The target is a cupin domain-containing protein from Flavobacteriales, possibly a single domain of it.

Target sequence: MIRYNQLDSLHDSTKSLSVNVLFEGKEGVTRSLQINKDGILAEHITKTDAILICVTGEVVYEDEKNNLKTLKAGDFYKIEPQVKHWVKGIENSQLLLIK

Starting antibody Fv, numbered sequentially along each chain: VH: EVQLVQSGAEVKKPGASVKVSCKASGYTFIYSNIYWVRQAPGQGLEWIGEIFAKYGGTNFNEKFKSRATLTVDTSTSTAYLELSSLRSEDTAVYYCARPFEEFYWGQGTLVTVSS VL: DIQMTQSPSSLSASVGDRVTITCKASQNVDDELAWFQQKPGKAPKGLIRSADDLLSGVPSRFSGSGSGTDFTLTISSLQPEDFATYYCQQYFNIPWTFGQGTKVEIK

Folding the sequences together gives this model.
């Protein structure tokens, strides 16, 4: 079966963390993220609202306000601006960050 | 005040290992990342890797992944870089840094590798 | 790996000059671009994060602009303490990479 436009093809599968721009719209940018098992998107702050969507796999979102949310395929979380957060891979995961 | 204080200069022979420490103060250590960056004499800056203190999770520049070990001791708020199988081209000043928000840097640790 | 290319590699300028340094990324890094100043024998000092956010304690004569692949650091009126080497750095995708540096020298 031929697969076209797959998120995992945007990343080196051996990288524990990999980020690319998937789509640059007029008002915002959608990022494609790969976070493998035990990988980390470390300490981050967004300037504006953003939505993190787990497309495949499983990650944990955590922030300095003690919010902790496990995201599995199809789950999403709205990230509050100016709040320090980090995302840990529980399984090899493909995610979108929409701003 | 945020401070990152590194261990002193080291002189090593080829094939040896070096362990550089970086003691952090003035912020919540476990919520922060520590970068390691080096600068060879007269050269630019090269990122080695990072460690997130709470989980001990790491990301590496593949160039260093086989030789570099990053650790933290949360009880002392100290990060460590260990670089093994040293070569003369590893001679550099090694910096730790707390990235993002304000980009605080340690004072640097000169590691000299010579026969 | 994302290659960061700065222009120029060096420049000579006088106190009071407007200085512009550019940084080009080999691929889109969104706005995750920082600027650092480094003086001889010293650690780098952060100037700007997120392409255009001036860090605390940095003089307002420094400004940053750009997104995607093309970024600019501007010093509106060069001061004696600004003679240094300047680096851009992307923190969008690992490995985090630096430009080769731009040395700003007194004319």
């Amino acid at each position: 079966m031929i697969r076209y436009n797959q998120l995992d093809s945007l990343h080196d599968s051996t990288k524990s963390l990999s980020v690319n721009v998937l789509f640059e719209g007029k008002e915002g940018v959608t990022r494609s993220l790969q976070i493998n098992k035990d990988g980390i998107l470390a300490e981050h702050i967004t300037k504006t609202d953003a939505i993190l969507i787990c497309v495949t796999g499983e990650v944990v979102y955590e922030d300095e306000k003690n919010n902790l949310k496990t995201l599995k395929a199809g789950d999403f979380y709205k990230i509050e601006p100016q709040v320090k957060h980090w995302v840990k891979g529980i399984e090899n995961s493909q995610l979108l960050l929409i701003k | 005040e945020v401070q990152l204080v590194q261990s002193g200069a080291e002189v090593k022979k080829p094939g040896a290992s070096v362990k550089v420490s970086c003691k952090a103060s003035g912020y919540t250590f476990i919520y922060s990342n520590i970068y390691w960056v080096r600068q060879a004499p007269g050269q630019g800056l090269e990122w080695i890797g990072e460690i997130f203190a709470k989980y001990g999770g790491t990301n590496f520049n593949e160039k260093f992944k086989s030789r570099a070990t990053l650790t933290v001791d949360t009880s002392t708020s100290t990060a460590y870089l260990e670089l093994s199988s040293l070569r003369s081209e590893d001679t550099a000043v090694y910096y730790c840094a707390r990235p993002f928000e304000e980009f605080y840097w340690g004072q640097g640790t000169l590691v000299t590798v010579s026969s | 790996d994302i290659q960061m290319t700065q222009s120029p590699s060096s420049l000579s300028a006088s106190v009071g000059d407007r200085v512009t340094i550019t940084c080009k990324a080999s691929q889109n890094v969104d706005d995750e671009l920082a600027w650092f100043q480094q003086k001889p024998g010293k650690a780098p000092k952060g100037l700007i994060r997120s392409a255009d956010d001036l860090l605390s304690g940095v003089p307002s004569r420094f400004s940053g602009s750009g997104s995607g692949t093309d970024f600019t650091l501007t010093i509106s009126s060069l001061q004696p303490e600004d003679f240094a080497t300047y680096y851009c750095q992307q923190y969008f995708n690992i490995p985090w990479t630096f430009g080769q540096g731009t040395k700003v020298e007194i004319k």

All structures and binding outcomes here are computed, not measured.

Changing E to W at VL position 32, in CDR-L1, weakens predicted binding. The glutamate forms a salt bridge with target R31 and a hydrogen bond with H44. Tryptophan lies against both and reaches V19 and L97, but forms neither bond, and neighboring VL D31 loses its own bridge to R31. The added nonpolar contact apparently cannot replace the charge pairing, so the starting sequence remains the working design.

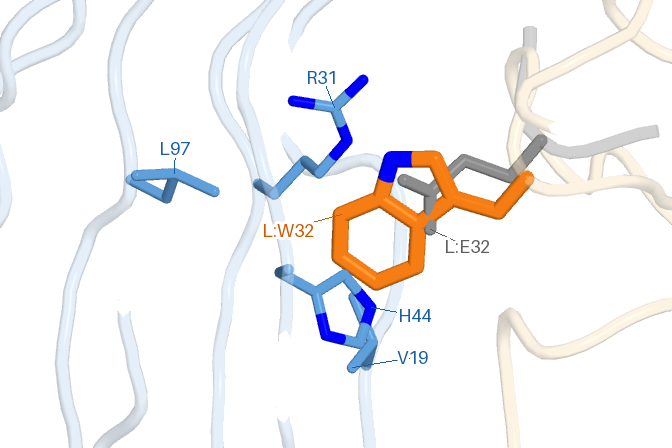
VL E to W at position 32 near target V19, R31, H44 and L97, with the old side chain gray, the new one orange and the target blue. Only one of the repeated predictions is pictured each time, with dashes for its possible hydrogen bonds; the text follows the consensus of the predictions, so the two can differ.

Pairing N to V at VH position 59 with I to W at VL position 94 is predicted to be harmless. Valine gives up hydrogen bonds to target S16 and the I40 backbone. Tryptophan loses a backbone hydrogen bond to K15 but extends contact from L17 to V19 and L41. The gains and losses may cancel, and neither mutation is kept.

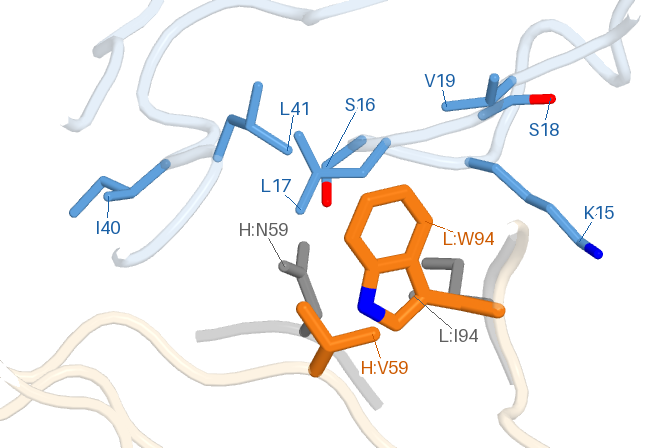
VH N to V at position 59 and VL I to W at position 94, with target S16, L17, V19 and L41.

A mutant with I to T at VH position 30, S to Q at VH position 32 and E to H at VL position 32 underperforms in silico and is dropped. The VH positions make little target contact before or after. Histidine only grazes target R31, without the salt bridge or the bond to H44, which makes the missing acid the likeliest cause.

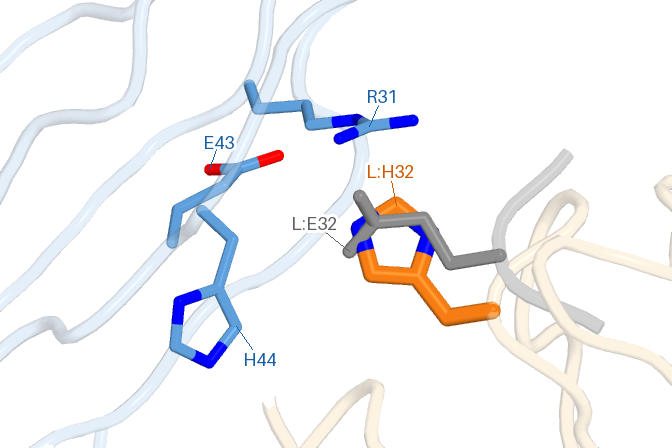
VL E to H at position 32, with target R31, E43 and H44.

Three VL mutations, D to Q at position 31, E to A at position 32 and D to Y at position 53, are together expected to reduce affinity sharply. The original acids pair with target R31 and K47, whereas none of the replacements holds a steady contact. VL D30 also loses its bridge to K99. This basic patch seems to need acidic partners, and the mutant is discarded.

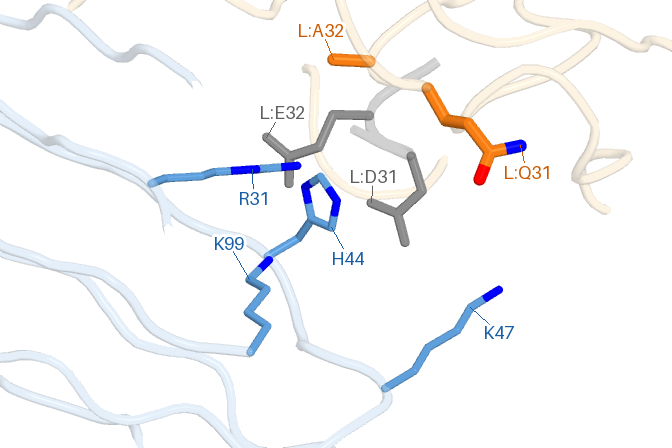
VL D to Q at position 31 and E to A at position 32, with target R31, H44, K47 and K99.

With E to L at VH position 101, in CDR-H3, predicted binding is about the same. Glutamate only brushes target I45 and K84, while leucine settles against both and against E43. The closer fit brings no clear benefit, and the working design stands.

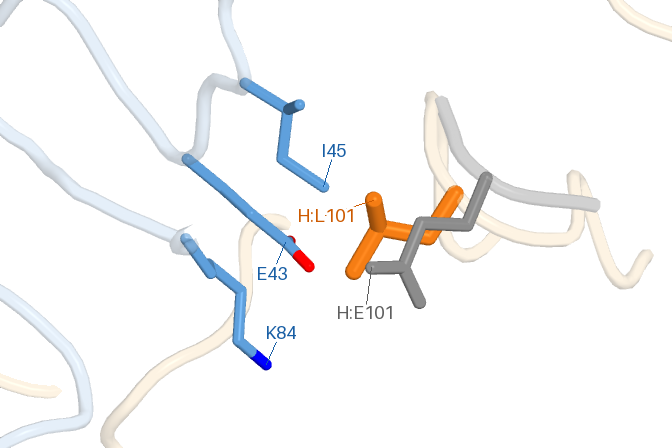
VH E to L at position 101, with target E43, I45 and K84.

Swapping D to E at VL position 30 makes no appreciable difference in silico and is not adopted. The longer acid keeps the salt bridges to target R31 and K99 while shifting its nonpolar contact toward V21. VL D31 loses its bridge to R31, a loss the remaining acids seem able to cover.

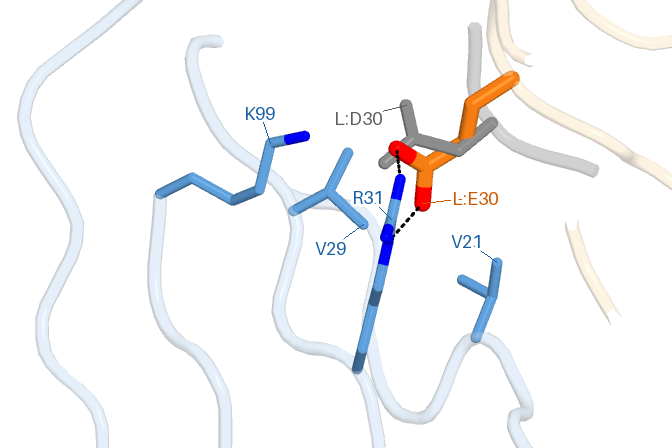
VL D to E at position 30, with target V21, V29, R31 and K99.

The combination of R to E at VH position 98 and N to F at VL position 28 is about as likely to bind as the working design, by the model. The charge reversal replaces a salt bridge to target E43 with possible repulsion, but removes a positive charge near K84. Phenylalanine trades a hydrogen bond to E24 for contact with V29, while staying against V21. Both mutations are set aside.

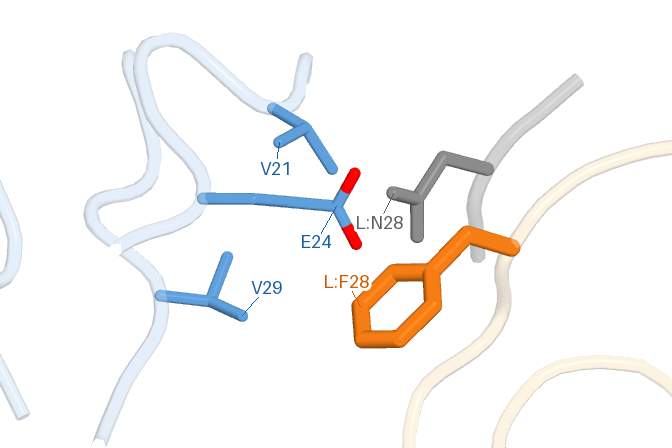
VL N to F at position 28, with target V21, E24 and V29.

In VL, D to W at position 52 plus W to L at position 96 is predicted to be harmless. The salt bridge from position 52 to target K47 goes, as does a faint contact from position 96 to L17, and neither new residue engages the target. VL D53 still pairs with K47, which may suffice. Neither mutation is retained.

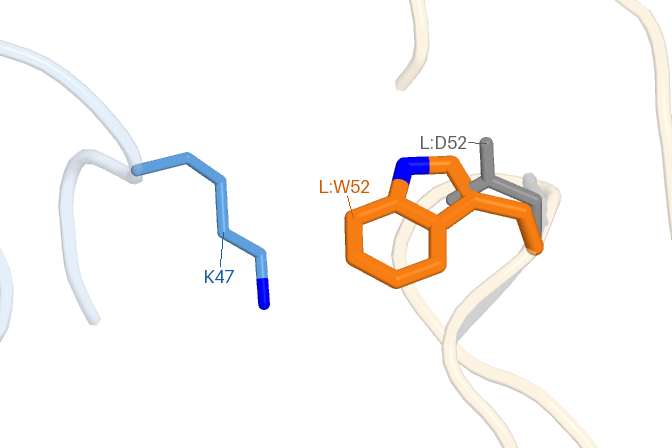
VL D to W at position 52, with target K47.

Predicted binding is weaker with F to N at VH position 52 and P to E at VL position 95, so both are dropped. The phenylalanine in CDR-H2 rests against target I40, A42 and W86, but the small, polar asparagine reaches only I40. Glutamate gains a salt bridge to K15, which may be too little to offset the lost aromatic contact.

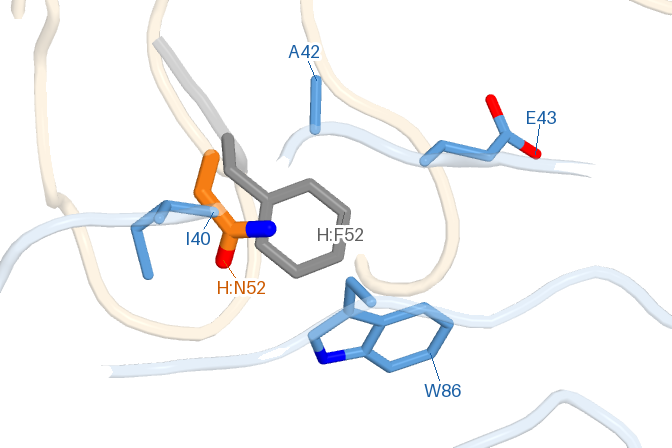
VH F to N at position 52, with target I40, A42, E43 and W86.

The mutant with N to A at VH position 33, in CDR-H1, outperforms in silico and becomes the working design. Alanine loses the contact with target A42 but keeps the hydrogen bond to E43, which uses the binder's backbone. No new contact explains the gain. One possibility is that asparagine costs more to strip of water than it returns.

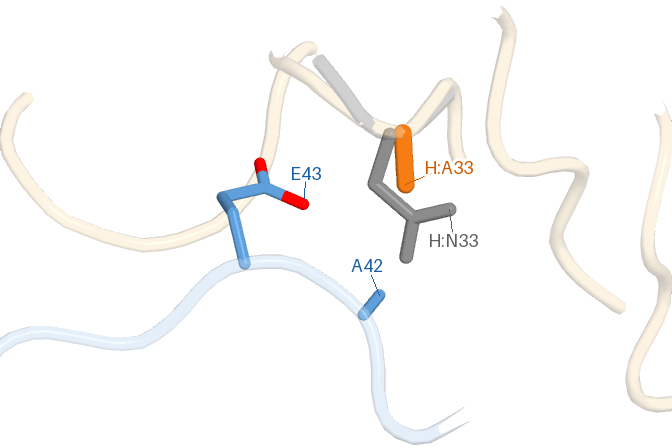
VH N to A at position 33, with target A42 and E43.

Next, S to Q at VH position 32, F to Y at VL position 92 and I to F at VL position 94 are together predicted to be very harmful. Glutamine gains contact with target K84. In CDR-L3, however, tyrosine loses V19 and N20, and the new phenylalanine keeps L17 but loses K15. VL D30 and D31 also lose contacts with R31. A poorer fit along this target strand is plausible, though no single mutation can be blamed, and none is kept.

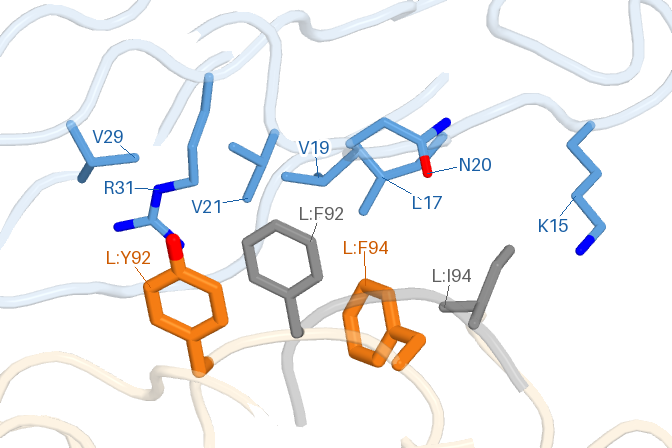
VL F to Y at position 92 and I to F at position 94, with target K15, L17, V19, N20, V21 and R31.

Combining F to Y at VH position 52 with D to E at VL position 30 and D to S at VL position 53 is expected to reduce affinity. Tyrosine gains a hydrogen bond to target W86 but loses A42. Glutamate preserves the bridges to R31 and K99, while serine gives up the one to K47. Since the position 30 mutation was neutral alone, the other two are likelier causes. The working design stays as it is.

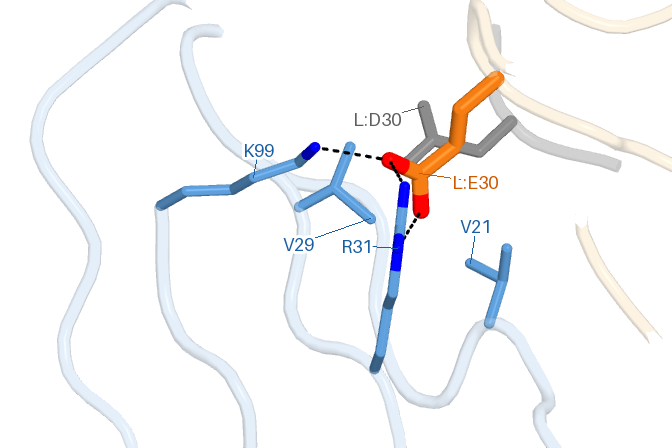
VL D to E at position 30, with target V21, V29, R31 and K99.

Predicted binding holds steady with S to F at VH position 32, F to Y at VH position 100 and D to Y at VL position 53. The new phenylalanine presses against target E43 and K84, which serine only skims. Position 100 shifts from H44 and I45 to A42 and E43. Position 53 loses its bridge to K47, which is tolerated here, perhaps because VL D52 remains. The mutant is not adopted.

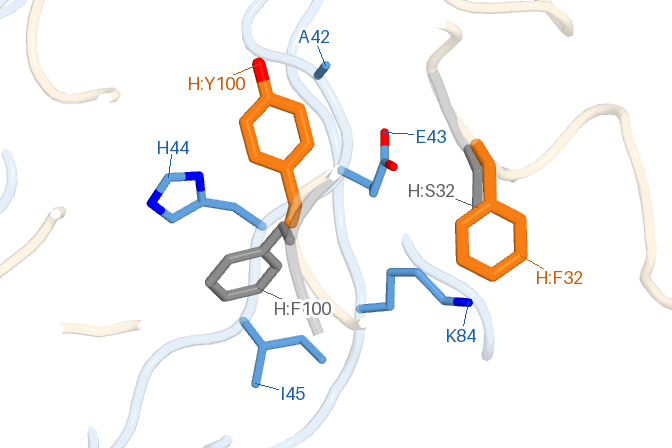
VH S to F at position 32 and F to Y at position 100, with target A42, E43, H44, I45 and K84.

On its own, Y to K at VH position 31 is neutral in silico and is not kept. Tyrosine touches target E64 and W86, and lysine retains only W86, presumably through its long carbon chain. VH E101 also loses a bridge to K84. An aromatic ring seems unnecessary here.

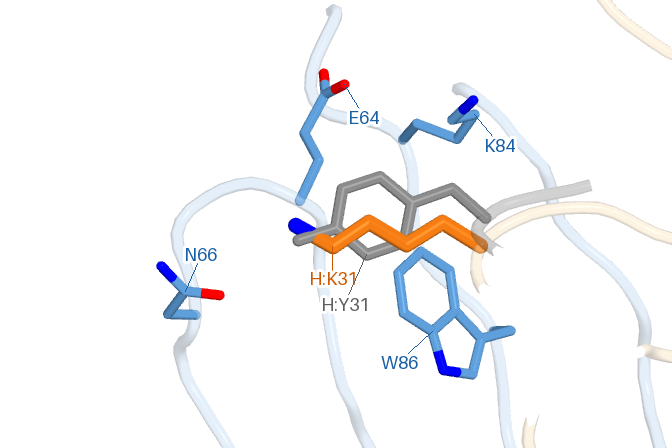
VH Y to K at position 31, with target E64, N66, K84 and W86.

Together, E to L at VH position 101 and N to D at VL position 93 are predicted to be helpful, and both enter the working design. Leucine exchanges a salt bridge with target K84 for close contact with E43, H44, I45 and K84. Aspartate keeps the hydrogen bond to the V19 backbone and adds a salt bridge to K15. Leucine alone was neutral in the starting design, which points toward the aspartate or the combination, though aspartate is not tested alone.

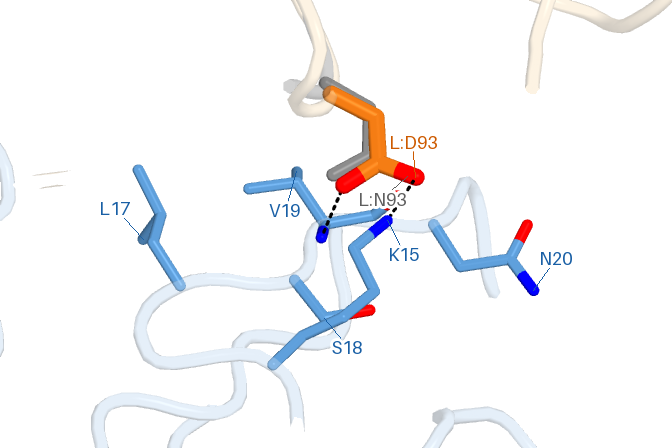
VL N to D at position 93, with target K15, L17, S18, V19 and N20.

Lengthening D to E at VL position 53, in CDR-L2, leaves expected affinity essentially unchanged. Either acid pairs with target K47, and glutamate's extra contact along the lysine appears to add little. Aspartate stays.

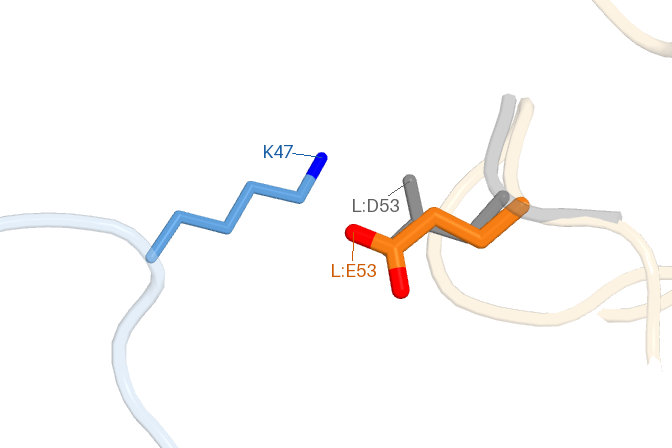
VL D to E at position 53, with target K47.

Changing Y to R at VH position 31 is also predicted to be harmless. Arginine stays against target W86 and forms hydrogen bonds to N66 and the E64 backbone. Meanwhile VH L101 loses contact with E43 and H44, possibly offsetting those bonds. The mutation is not carried forward.

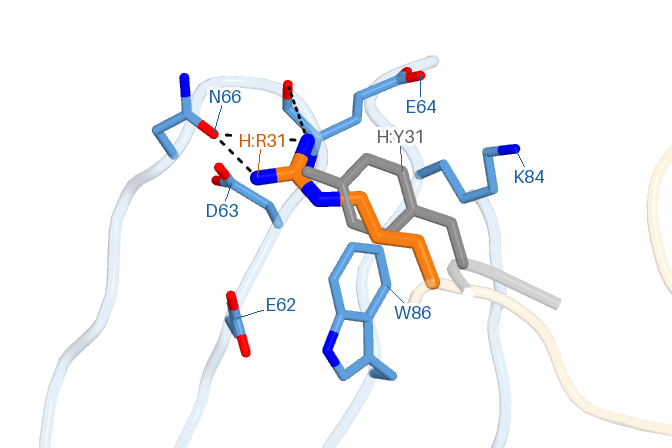
VH Y to R at position 31, with target E62, E64, N66 and W86.

A mutant with Y to K at VH position 31, E to D at VL position 32 and W to Y at VL position 96 is expected to enhance affinity, and all three are kept. Lysine holds target W86 and now forms a hydrogen bond with N66. Aspartate loses the bond to H44 but preserves the salt bridge to R31, unlike the earlier replacements there. Tyrosine loosens the contact with L17, while VH S32 and P99 gain contacts with E43. Lysine alone was neutral in an earlier working design, and the credit cannot be assigned to any one mutation.

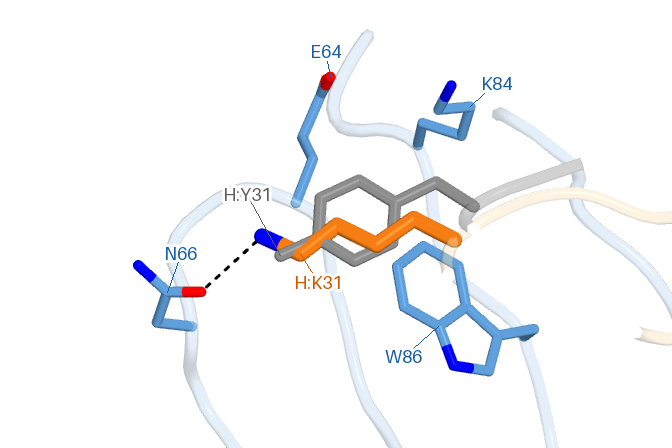
VH Y to K at position 31, with target E64, N66, K84 and W86.

This is the best design overall, with a confidently modelled interface and far stronger predicted binding than the start. It carries VH K31, A33 and L101, and VL D32, D93 and Y96.

Final sequence: VH: EVQLVQSGAEVKKPGASVKVSCKASGYTFIKSAIYWVRQAPGQGLEWIGEIFAKYGGTNFNEKFKSRATLTVDTSTSTAYLELSSLRSEDTAVYYCARPFLEFYWGQGTLVTVSS VL: DIQMTQSPSSLSASVGDRVTITCKASQNVDDDLAWFQQKPGKAPKGLIRSADDLLSGVPSRFSGSGSGTDFTLTISSLQPEDFATYYCQQYFDIPYTFGQGTKVEIK

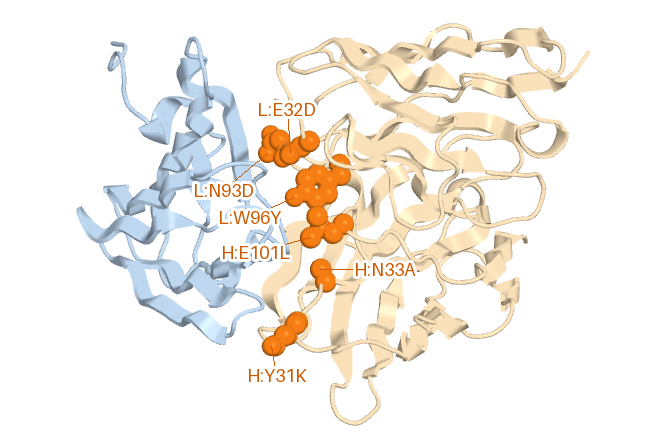
The final complex, with the target pale blue, the binder pale orange and side chains that differ from the start as orange spheres.

The predictions favor acids at VL positions 30 to 32, facing target R31 and K99. Every mutant without an acid at VL position 32 underperforms in silico, even when it gains nonpolar contact. Target K47 also takes an acidic partner, though the acid at either VL position 52 or 53 can be spared in some combinations. Along target K15 to V21, the favored CDR-L3 has F92, an acid at position 93 and a hydrophobic residue at position 94.

In VH, the predictions favor F52 against target I40, A42 and W86, a small alanine at position 33 that keeps its backbone bond to E43, and a long side chain at position 31 beside W86. VH L101 fits against I45 and K84, and VH K54 and Y55 bond to E62 in the final model, though neither is varied. The main things to avoid are stripping charge from CDR-L1 and, less certainly because they were only tried in combination, more polar replacements for VH F52 or VL F92.